# Binder mutations against phosphoglycerate mutase

The target is phosphoglycerate mutase from the Bacteroidota/Chlorobiota group.

Target sequence: MLTTDPTPPEATVLYFVRHGETEYNRKGIVQGSGIDSVLNETGRSQAQRLGRRFAAESIDVVYSSTLVRAKQTADIVTKHLESVERCQLDDLREMSWGVLEGEPPSDTRDSSLEEIKTFWSNGKYGHAVDGGESILDVRERAVRAAQHIVEVEGGRNILAVTHGRFLRVLLASICEDYDLSHMSTLGHSNTCVNRVVYRDGVFRADLLNCTSHLATAA

Starting minibinder sequence: GPNYRVVLAEQPLRHEAEDGRVYELSYPVAVPLDPDSDDEDQEEDVRSANLDLMNEALEGVRDLALRHGFSDSDYIAMAEELQRQFGVVDF

A model of the two together, with the target as the first chain:
Amino acid sequence: MLTTDPTPPEATVLYFVRHGETEYNRKGIVQGSGIDSVLNETGRSQAQRLGRRFAAESIDVVYSSTLVRAKQTADIVTKHLESVERCQLDDLREMSWGVLEGEPPSDTRDSSLEEIKTFWSNGKYGHAVDGGESILDVRERAVRAAQHIVEVEGGRNILAVTHGRFLRVLLASICEDYDLSHMSTLGHSNTCVNRVVYRDGVFRADLLNCTSHLATAA
Amino acid sequence: GPNYRVVLAEQPLRHEAEDGRVYELSYPVAVPLDPDSDDEDQEEDVRSANLDLMNEALEGVRDLALRHGFSDSDYIAMAEELQRQFGVVDF
Repeated sequence: MLTTDPTPPEATVLYFVRHGETEYNRKGIVQGSGIDSVLNETGRSQAQRLGRRFAAESIDVVYSSTLVRAKQTADIVTKHLESVERCQLDDLREMSWGVLEGEPPSDTRDSSLEEIKTFWSNGKYGHAVDGGESILDVRERAVRAAQHIVEVEGGRNILAVTHGRFLRVLLASICEDYDLSHMSTLGHSNTCVNRVVYRDGVFRADLLNCTSHLATAA
Repeated sequence: GPNYRVVLAEQPLRHEAEDGRVYELSYPVAVPLDPDSDDEDQEEDVRSANLDLMNEALEGVRDLALRHGFSDSDYIAMAEELQRQFGVVDF
């Protein structure tokens, strides 16, 4: 269950967001860490709306993954903020999908994805597509990234732009009351906002997959 | 307008819980505006819309799970089945 209690002064607040849409997202083509795609027009619009949303927040630092789609999203958001620091972390990059990267939808591609997802559904998180990362590989660097950020940025408000599969692994790995079996329950919309409060060694999510900045007036 | 329209899925998401109770969730899906066309722009628009709708429908699964106090296994199973119904992939 999520809560929305006010954040105490000694807490660290992390907003984990997914980058804006790319053409590969729109076409259903697997990107991973090996395809350094750019935002499309929709993705740039999403990032502008995200930036306007965060202009009302007190953000001290914007982190991004080193992949261009995340950097572009972070750079667009940063233009809406005042007196904000900017950092990049390679550990925030998307899961490597190995030989599936660049593969469009097809029966063969989809069968390969179903096979690996079946392993994960059975708790076999060490399985990976050839040339790719396992869920456990991603968890290792996701936990390392989250711990690094709270160690360096203690007591501050952080925005971190990252990726869809990475978010699911990260949130399931660090957040109180979650584990890897919950990955499939976590939404990962482009530019979704996940608010995580870190206090006394505990990460607690109080907002998941929020896209209110994308809503249009009726 | 868009190359798709949004309708309710013909079959609701249906799950038989470990205690024997059956839960159903109606959810929207995008379908082609012209179902006889093999236009790539329409196909891509439908796929993109369904990714968004799937992510929204996951919130519906969560709401149902909270309302009825699902076990973790029932919640996870329903979320996984929803994603299979949509056929979308992680990216």

All structures and effects on binding described here come from computational prediction, not laboratory measurement.

## 1. F91P

What happens when proline replaces the phenylalanine that ends the binder?

Prediction: Computed binding goes down sharply. Binder F91 sits in the terminal loop and rests against target G28 and V30, whereas the mutant cannot be placed reliably on the target. Proline removes the aromatic ring and restricts the backbone, and either change could unseat the loop. The starting design remains the parent sequence.

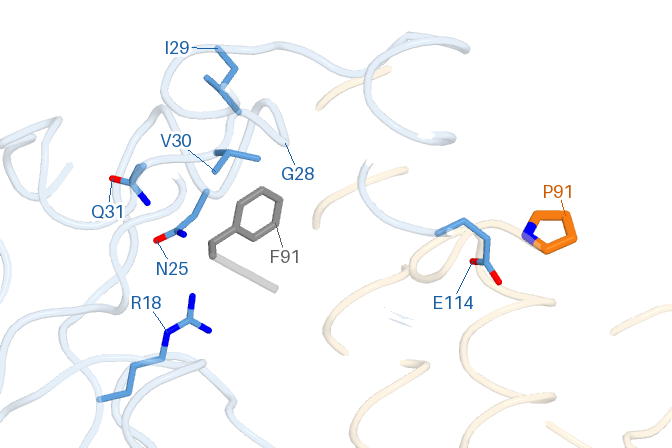
F91P overlaid on the parent pose near target G28, I29 and V30, with the old side chain gray, the new one orange and target residues blue. The close-ups each come from a single predicted structure, whose polar contacts are dashed; some don't hold up in repeat predictions, and the text doesn't count them.

## 2. D72K

How does reversing a charge in the binder's second helix affect binding?

Prediction: The mutation is computed to be strongly unfavorable. Binder D72 only grazes target H182, yet the lysine mutant has no dependable binding arrangement. So slight a contact does not explain so large a loss.

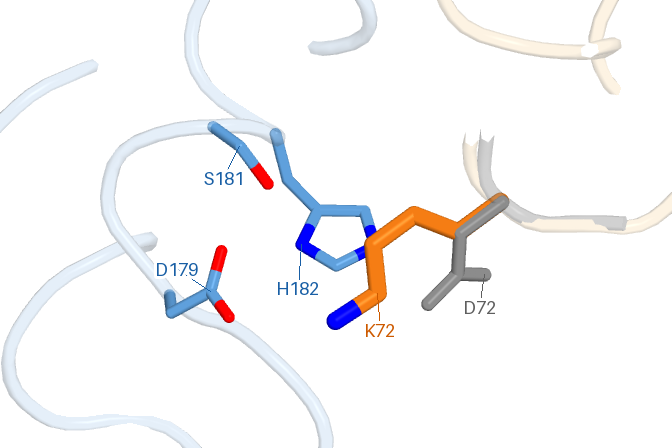
D72K overlaid on the parent pose beside target D179, S181 and H182.

## 3. V89P+F91P

What do two prolines do in the binder's terminal loop?

Prediction: Predicted affinity decreases greatly. In the parent sequence, binder V89 lies against target L113, and binder F91 against target G28 and V30. The mutant's placement is uncertain. Since F91P alone is already very damaging, this result says little about V89P.

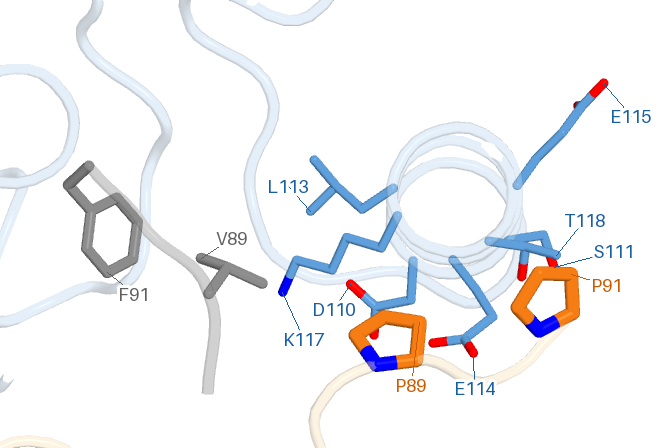
V89P+F91P superimposed on the parent pose near target D110, L113, E114 and K117.

## 4. R62Y+D72N

What if each of two binder helices trades a charged residue for a neutral one?

Prediction: The pair is expected to hurt binding badly. Binder R62, in the first helix, brushes target L208, and binder D72 brushes target H182. No reliable complex emerges for the mutant. These faint contacts do not account for the drop, and neither mutation can be singled out.

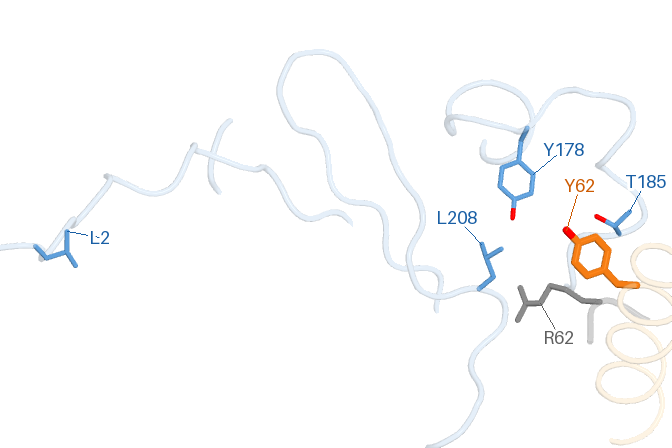
R62Y with target Y178, T185 and L208.

## 5. R47M+E80D

How does the binder fare with methionine in its first helix and a shorter acid in its second?

Prediction: Computed binding goes down steeply. Binder R47 hydrogen-bonds to the backbone of target K27, and binder E80 to target S121; the mutant's position is unresolved. Methionine cannot donate arginine's hydrogen bond, and aspartate has less reach than glutamate, so either mutation may break a useful link.

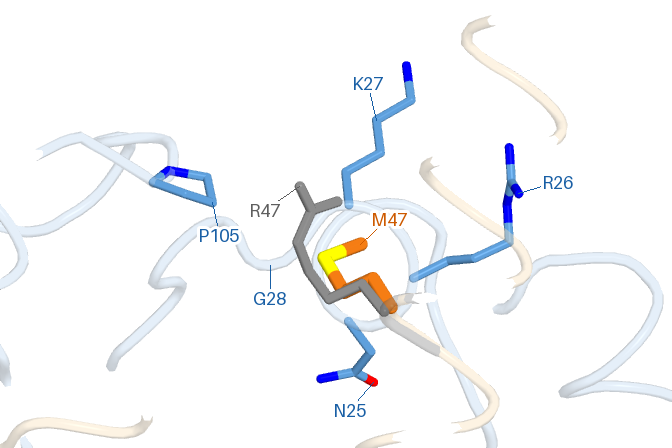
R47M overlaid on the parent pose near target R26, K27 and G28.

## 6. I76M

Does exchanging one hydrophobic side chain for another in the second helix matter?

Prediction: This exchange is computed to be highly unfavorable. Binder I76 nestles against target S181 and H182, but the mutant finds no well-defined fit. The longer, more flexible methionine may sit poorly where a compact, branched side chain fits.

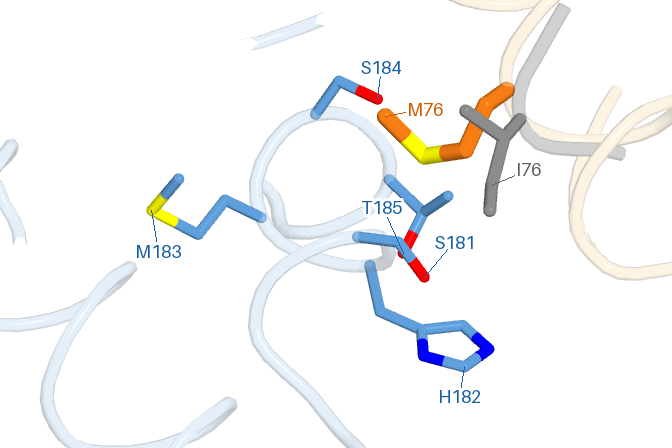
I76M superimposed on the parent pose beside target S181, H182, S184 and T185.

## 7. E44D

What follows from shortening an acidic side chain in the first helix?

Prediction: Predicted affinity increases. Binder E44 lies against target R26 and K27 but forms a salt bridge only with R26. Binder D44 keeps that packing and pairs with both, suggesting that the shorter acid sits better between the positive charges. Elsewhere, binder D41 gains a salt bridge to target R26, binder S48 a hydrogen bond to target E21, and binder N55 a contact with target S189. E44D joins the parent sequence.

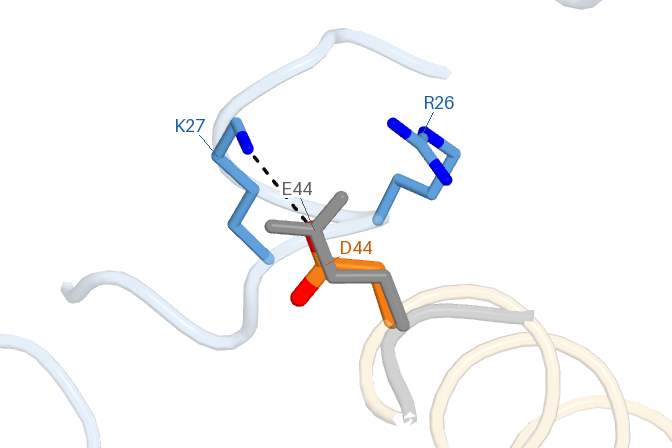
E44D with target R26 and K27.

## 8. D72K+Y75H

With E44D in place, what do lysine and histidine do in the second helix?

Prediction: Together they are expected to hurt binding severely. In the parent sequence, binder Y75 leans on target T185, while binder D72 hardly reaches target H182. The mutant cannot be positioned with confidence. The result resembles D72K alone, leaving the part played by Y75H unclear.

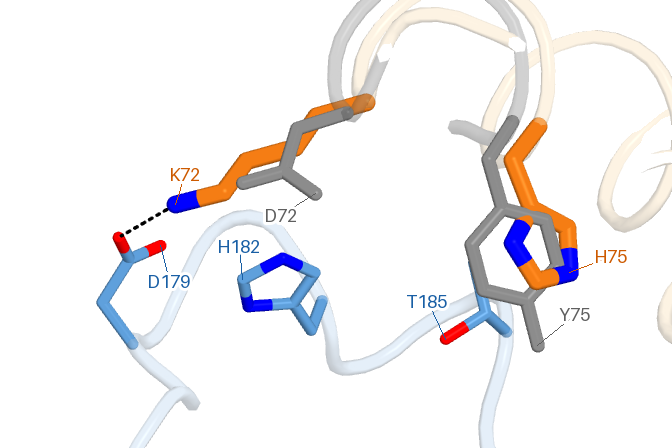
D72K+Y75H with target D179, H182 and T185.

## 9. E56D+E59N

What if two glutamates in the first helix become shorter, one also losing its charge?

Prediction: Computed binding goes up substantially. Binder E59 only skims target L208 and N209, whereas N59 settles against target N209 and hydrogen-bonds to its side chain and backbone. Binder E56 has no consistent partner, and D56 just reaches target S189 and T211. An amide both donates and accepts hydrogen bonds, which plausibly suits this loop, though neither mutation is tested alone.

The backbone of binder N55 also gains a bond to target N209, binder E80 switches from target S121 to S184, and binder V89 meets target D110. Binder N55 loses contact with target S189, and binder Q83 its bond to target R168. Both mutations are carried forward.

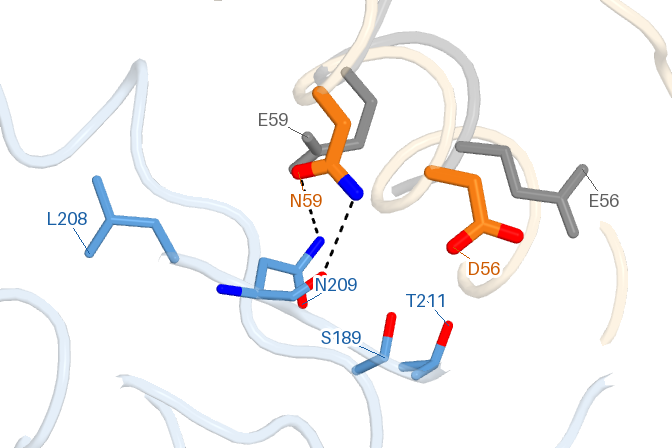
E56D+E59N with target S189, L208, N209 and T211.

## 10. F91Q

What is the effect of a polar amide at the binder's last position?

Prediction: Predicted affinity decreases markedly. Binder F91 now contacts target G28, I29, V30, W97 and L113, and its backbone hydrogen-bonds to target R165 and R168. With glutamine, no trustworthy placement emerges. Glutamine lacks proline's backbone restriction, so losing the large hydrophobic ring is the likeliest explanation for both results.

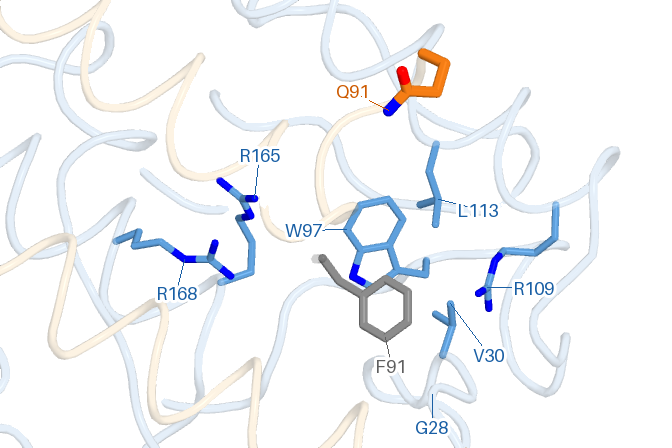
F91Q overlaid on the parent pose among target V30, W97, L113, R165 and R168.

## 11. E80L

How does leucine compare with glutamate at this second-helix position?

Prediction: Leucine is computed to be very unfavorable. Binder E80 touches target S184 and hydrogen-bonds to it, while the mutant's binding geometry is uncertain. A leucine side chain cannot accept a hydrogen bond and probably suits this polar spot poorly.

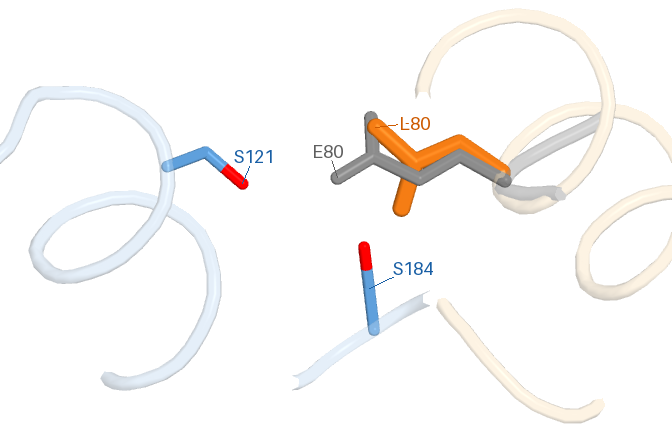
E80L superimposed on the parent pose near target S121 and S184.

## 12. D72K+Y75H

What does this pair do in a parent sequence carrying E44D+E56D+E59N?

Prediction: Here the pair is expected to help binding. Binder D72 hydrogen-bonds to target H182 in this parent sequence. K72 instead rests against that histidine, forms a salt bridge with target D179 and hydrogen-bonds to target S181. Binder H75 stays against target T185, but lacks tyrosine's hydrogen bond to it and its contact with target H182.

The new charge pairing may outweigh those losses. Mutant 8 differs only in lacking E56D+E59N, so the outcome depends on the background, perhaps because a better-anchored first helix lets the second adjust. Both mutations enter the parent sequence.

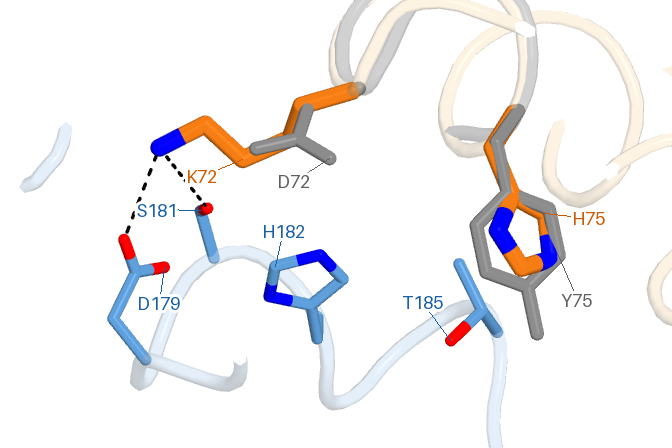
D72K+Y75H with target D179, S181, H182 and T185.

## 13. R47F+S48N

What happens when neighbors in the first helix become an aromatic residue and an amide?

Prediction: Computed binding goes down by a wide margin. Binder F47 touches target G28 but gives up arginine's hydrogen bond to the backbone of target K27. Binder N48 keeps serine's contact with target R26 and adds a bond to target E21.

Although binder N55 gains a bond to target H188, target R26 loses its salt bridge with binder D41 and its packing with binder D44. The bond from binder E80 to target S184 also disappears. Disruption around the target's basic patch may outweigh the gains.

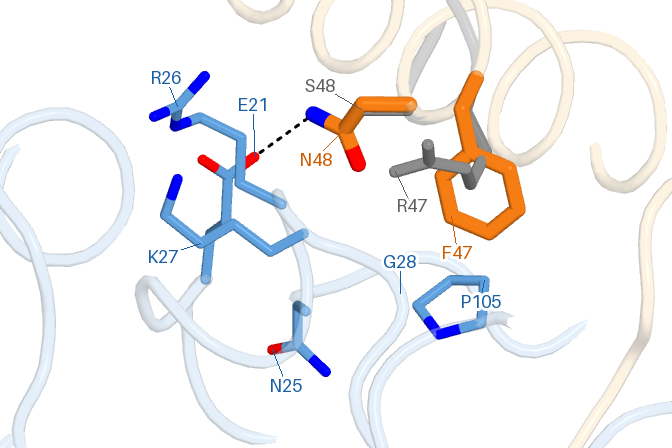
R47F+S48N with target E21, R26, K27 and G28.

## 14. N59W

How does a large aromatic side chain perform at binder position 59?

Prediction: Tryptophan is expected to hurt binding greatly. Binder N59 hydrogen-bonds to the side chain and backbone of target N209, while W59 merely grazes target L208. Binder N55 also loses its links to target G187 and N209, and binder R62 its bond to the backbone of target L208. The ring apparently cannot support the amide's hydrogen-bond network.

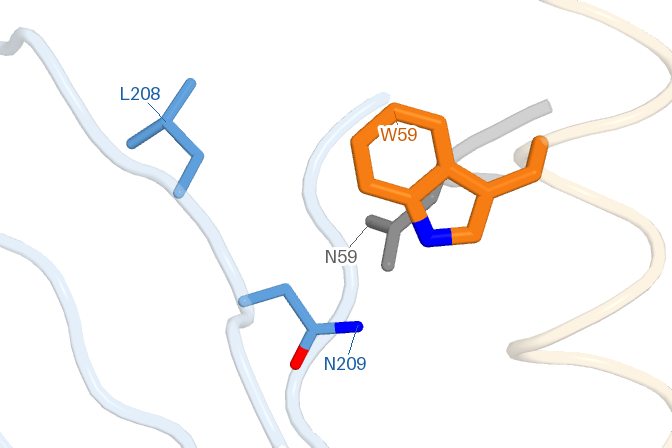
N59W with target L208 and N209.

## 15. D56E+H75L

What comes of restoring glutamate in the first helix while placing leucine in the second?

Prediction: The combination is computed to be strongly unfavorable. Binder E56 loses aspartate's light contacts with target S189, N209 and T211, while binder L75 meets target T185 as histidine does. Elsewhere, binder N55, K72 and E80 lose links to target G187, S181 and S184, respectively, and binder R47, N55 and Q83 gain links to target P105, H188 and R168. These mixed changes do not clearly explain the drop or assign it to one mutation.

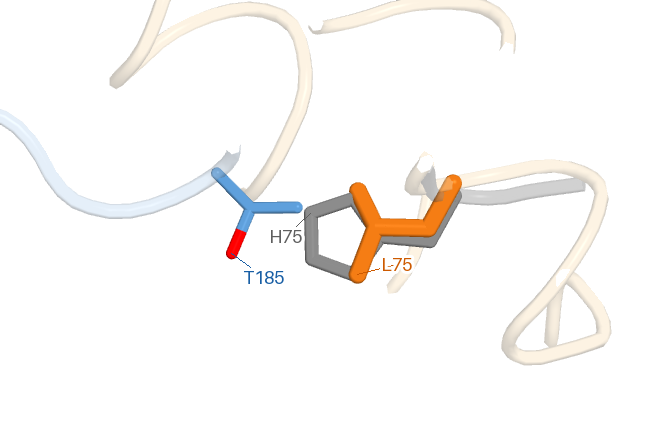
H75L with target T185.

## 16. I76L

Does moving the side chain's branch point matter at binder position 76?

Prediction: Predicted affinity is essentially unchanged. Binder I76 sits against target S181, whereas L76 lightly touches target S181, S184 and T185, and binder E80 loses its packing with target S184. Given the methionine result in an earlier background, this position may prefer branched hydrophobic residues. The parent sequence keeps isoleucine.

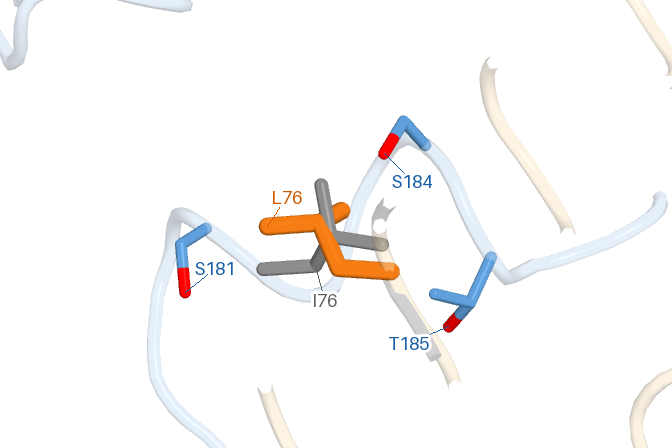
I76L with target S181, S184 and T185.

## 17. N59I

What does a compact hydrophobic residue do at binder position 59?

Prediction: Predicted affinity decreases sharply. Isoleucine replaces asparagine's hydrogen bonds to target N209 with a glancing contact. Binder N55 loses its packing with target H188 and binder R62 its bond to the backbone of target L208, though binder E80 gains a bond to target S121. Since tryptophan also fares poorly, the missing amide is a likelier cause than bulk alone.

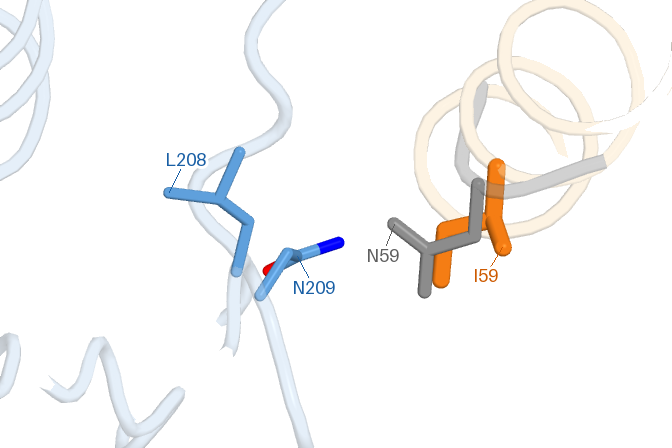
N59I with target L208 and N209.

## What this target wants from a binder

The best predicted design is mutant 12, carrying E44D+E56D+E59N+D72K+Y75H. Its computed binding is far better than that of the starting design, and its interface is modelled with confidence.

Final sequence: GPNYRVVLAEQPLRHEAEDGRVYELSYPVAVPLDPDSDDEDQEDDVRSANLDLMNDALNGVRDLALRHGFSKSDHIAMAEELQRQFGVVDF

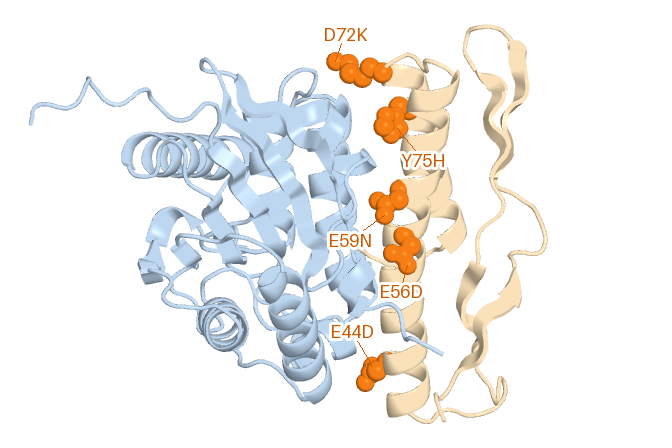
The whole final complex, with the target pale blue, the binder pale orange and side chains that differ from the start as orange spheres.

Along the binder's first helix, the predictions favor acids at 41, 44 and 45 facing the target's R26 and K27 patch, with aspartate preferred at 44. Binder R47 adds a hydrogen bond to the backbone there. Farther along, binder N55, N59 and R62 bond to the target loops bearing H188, L208 and N209. Short polar side chains are favored at binder positions 56 and 59, as aspartate and asparagine together.

On the second helix, the predictions favor a branched hydrophobic residue at 76 near target S181 and glutamate at 80 to reach target S184. Binder K72 and H75, facing target D179 and T185, are expected to help as a pair, but only in the tested background containing E56D+E59N. In the terminal loop, binder V89 covers target L113, binder D90 pairs with target R168, and the ring of binder F91 occupies the hydrophobic patch around target V30 and W97.

The predictions argue against proline or glutamine at binder position 91, hydrophobic replacements at 59 or 80, and methionine at 76. Both paired mutants that remove binder R47 also fare poorly, so keeping that hydrogen-bond donor is the safer choice.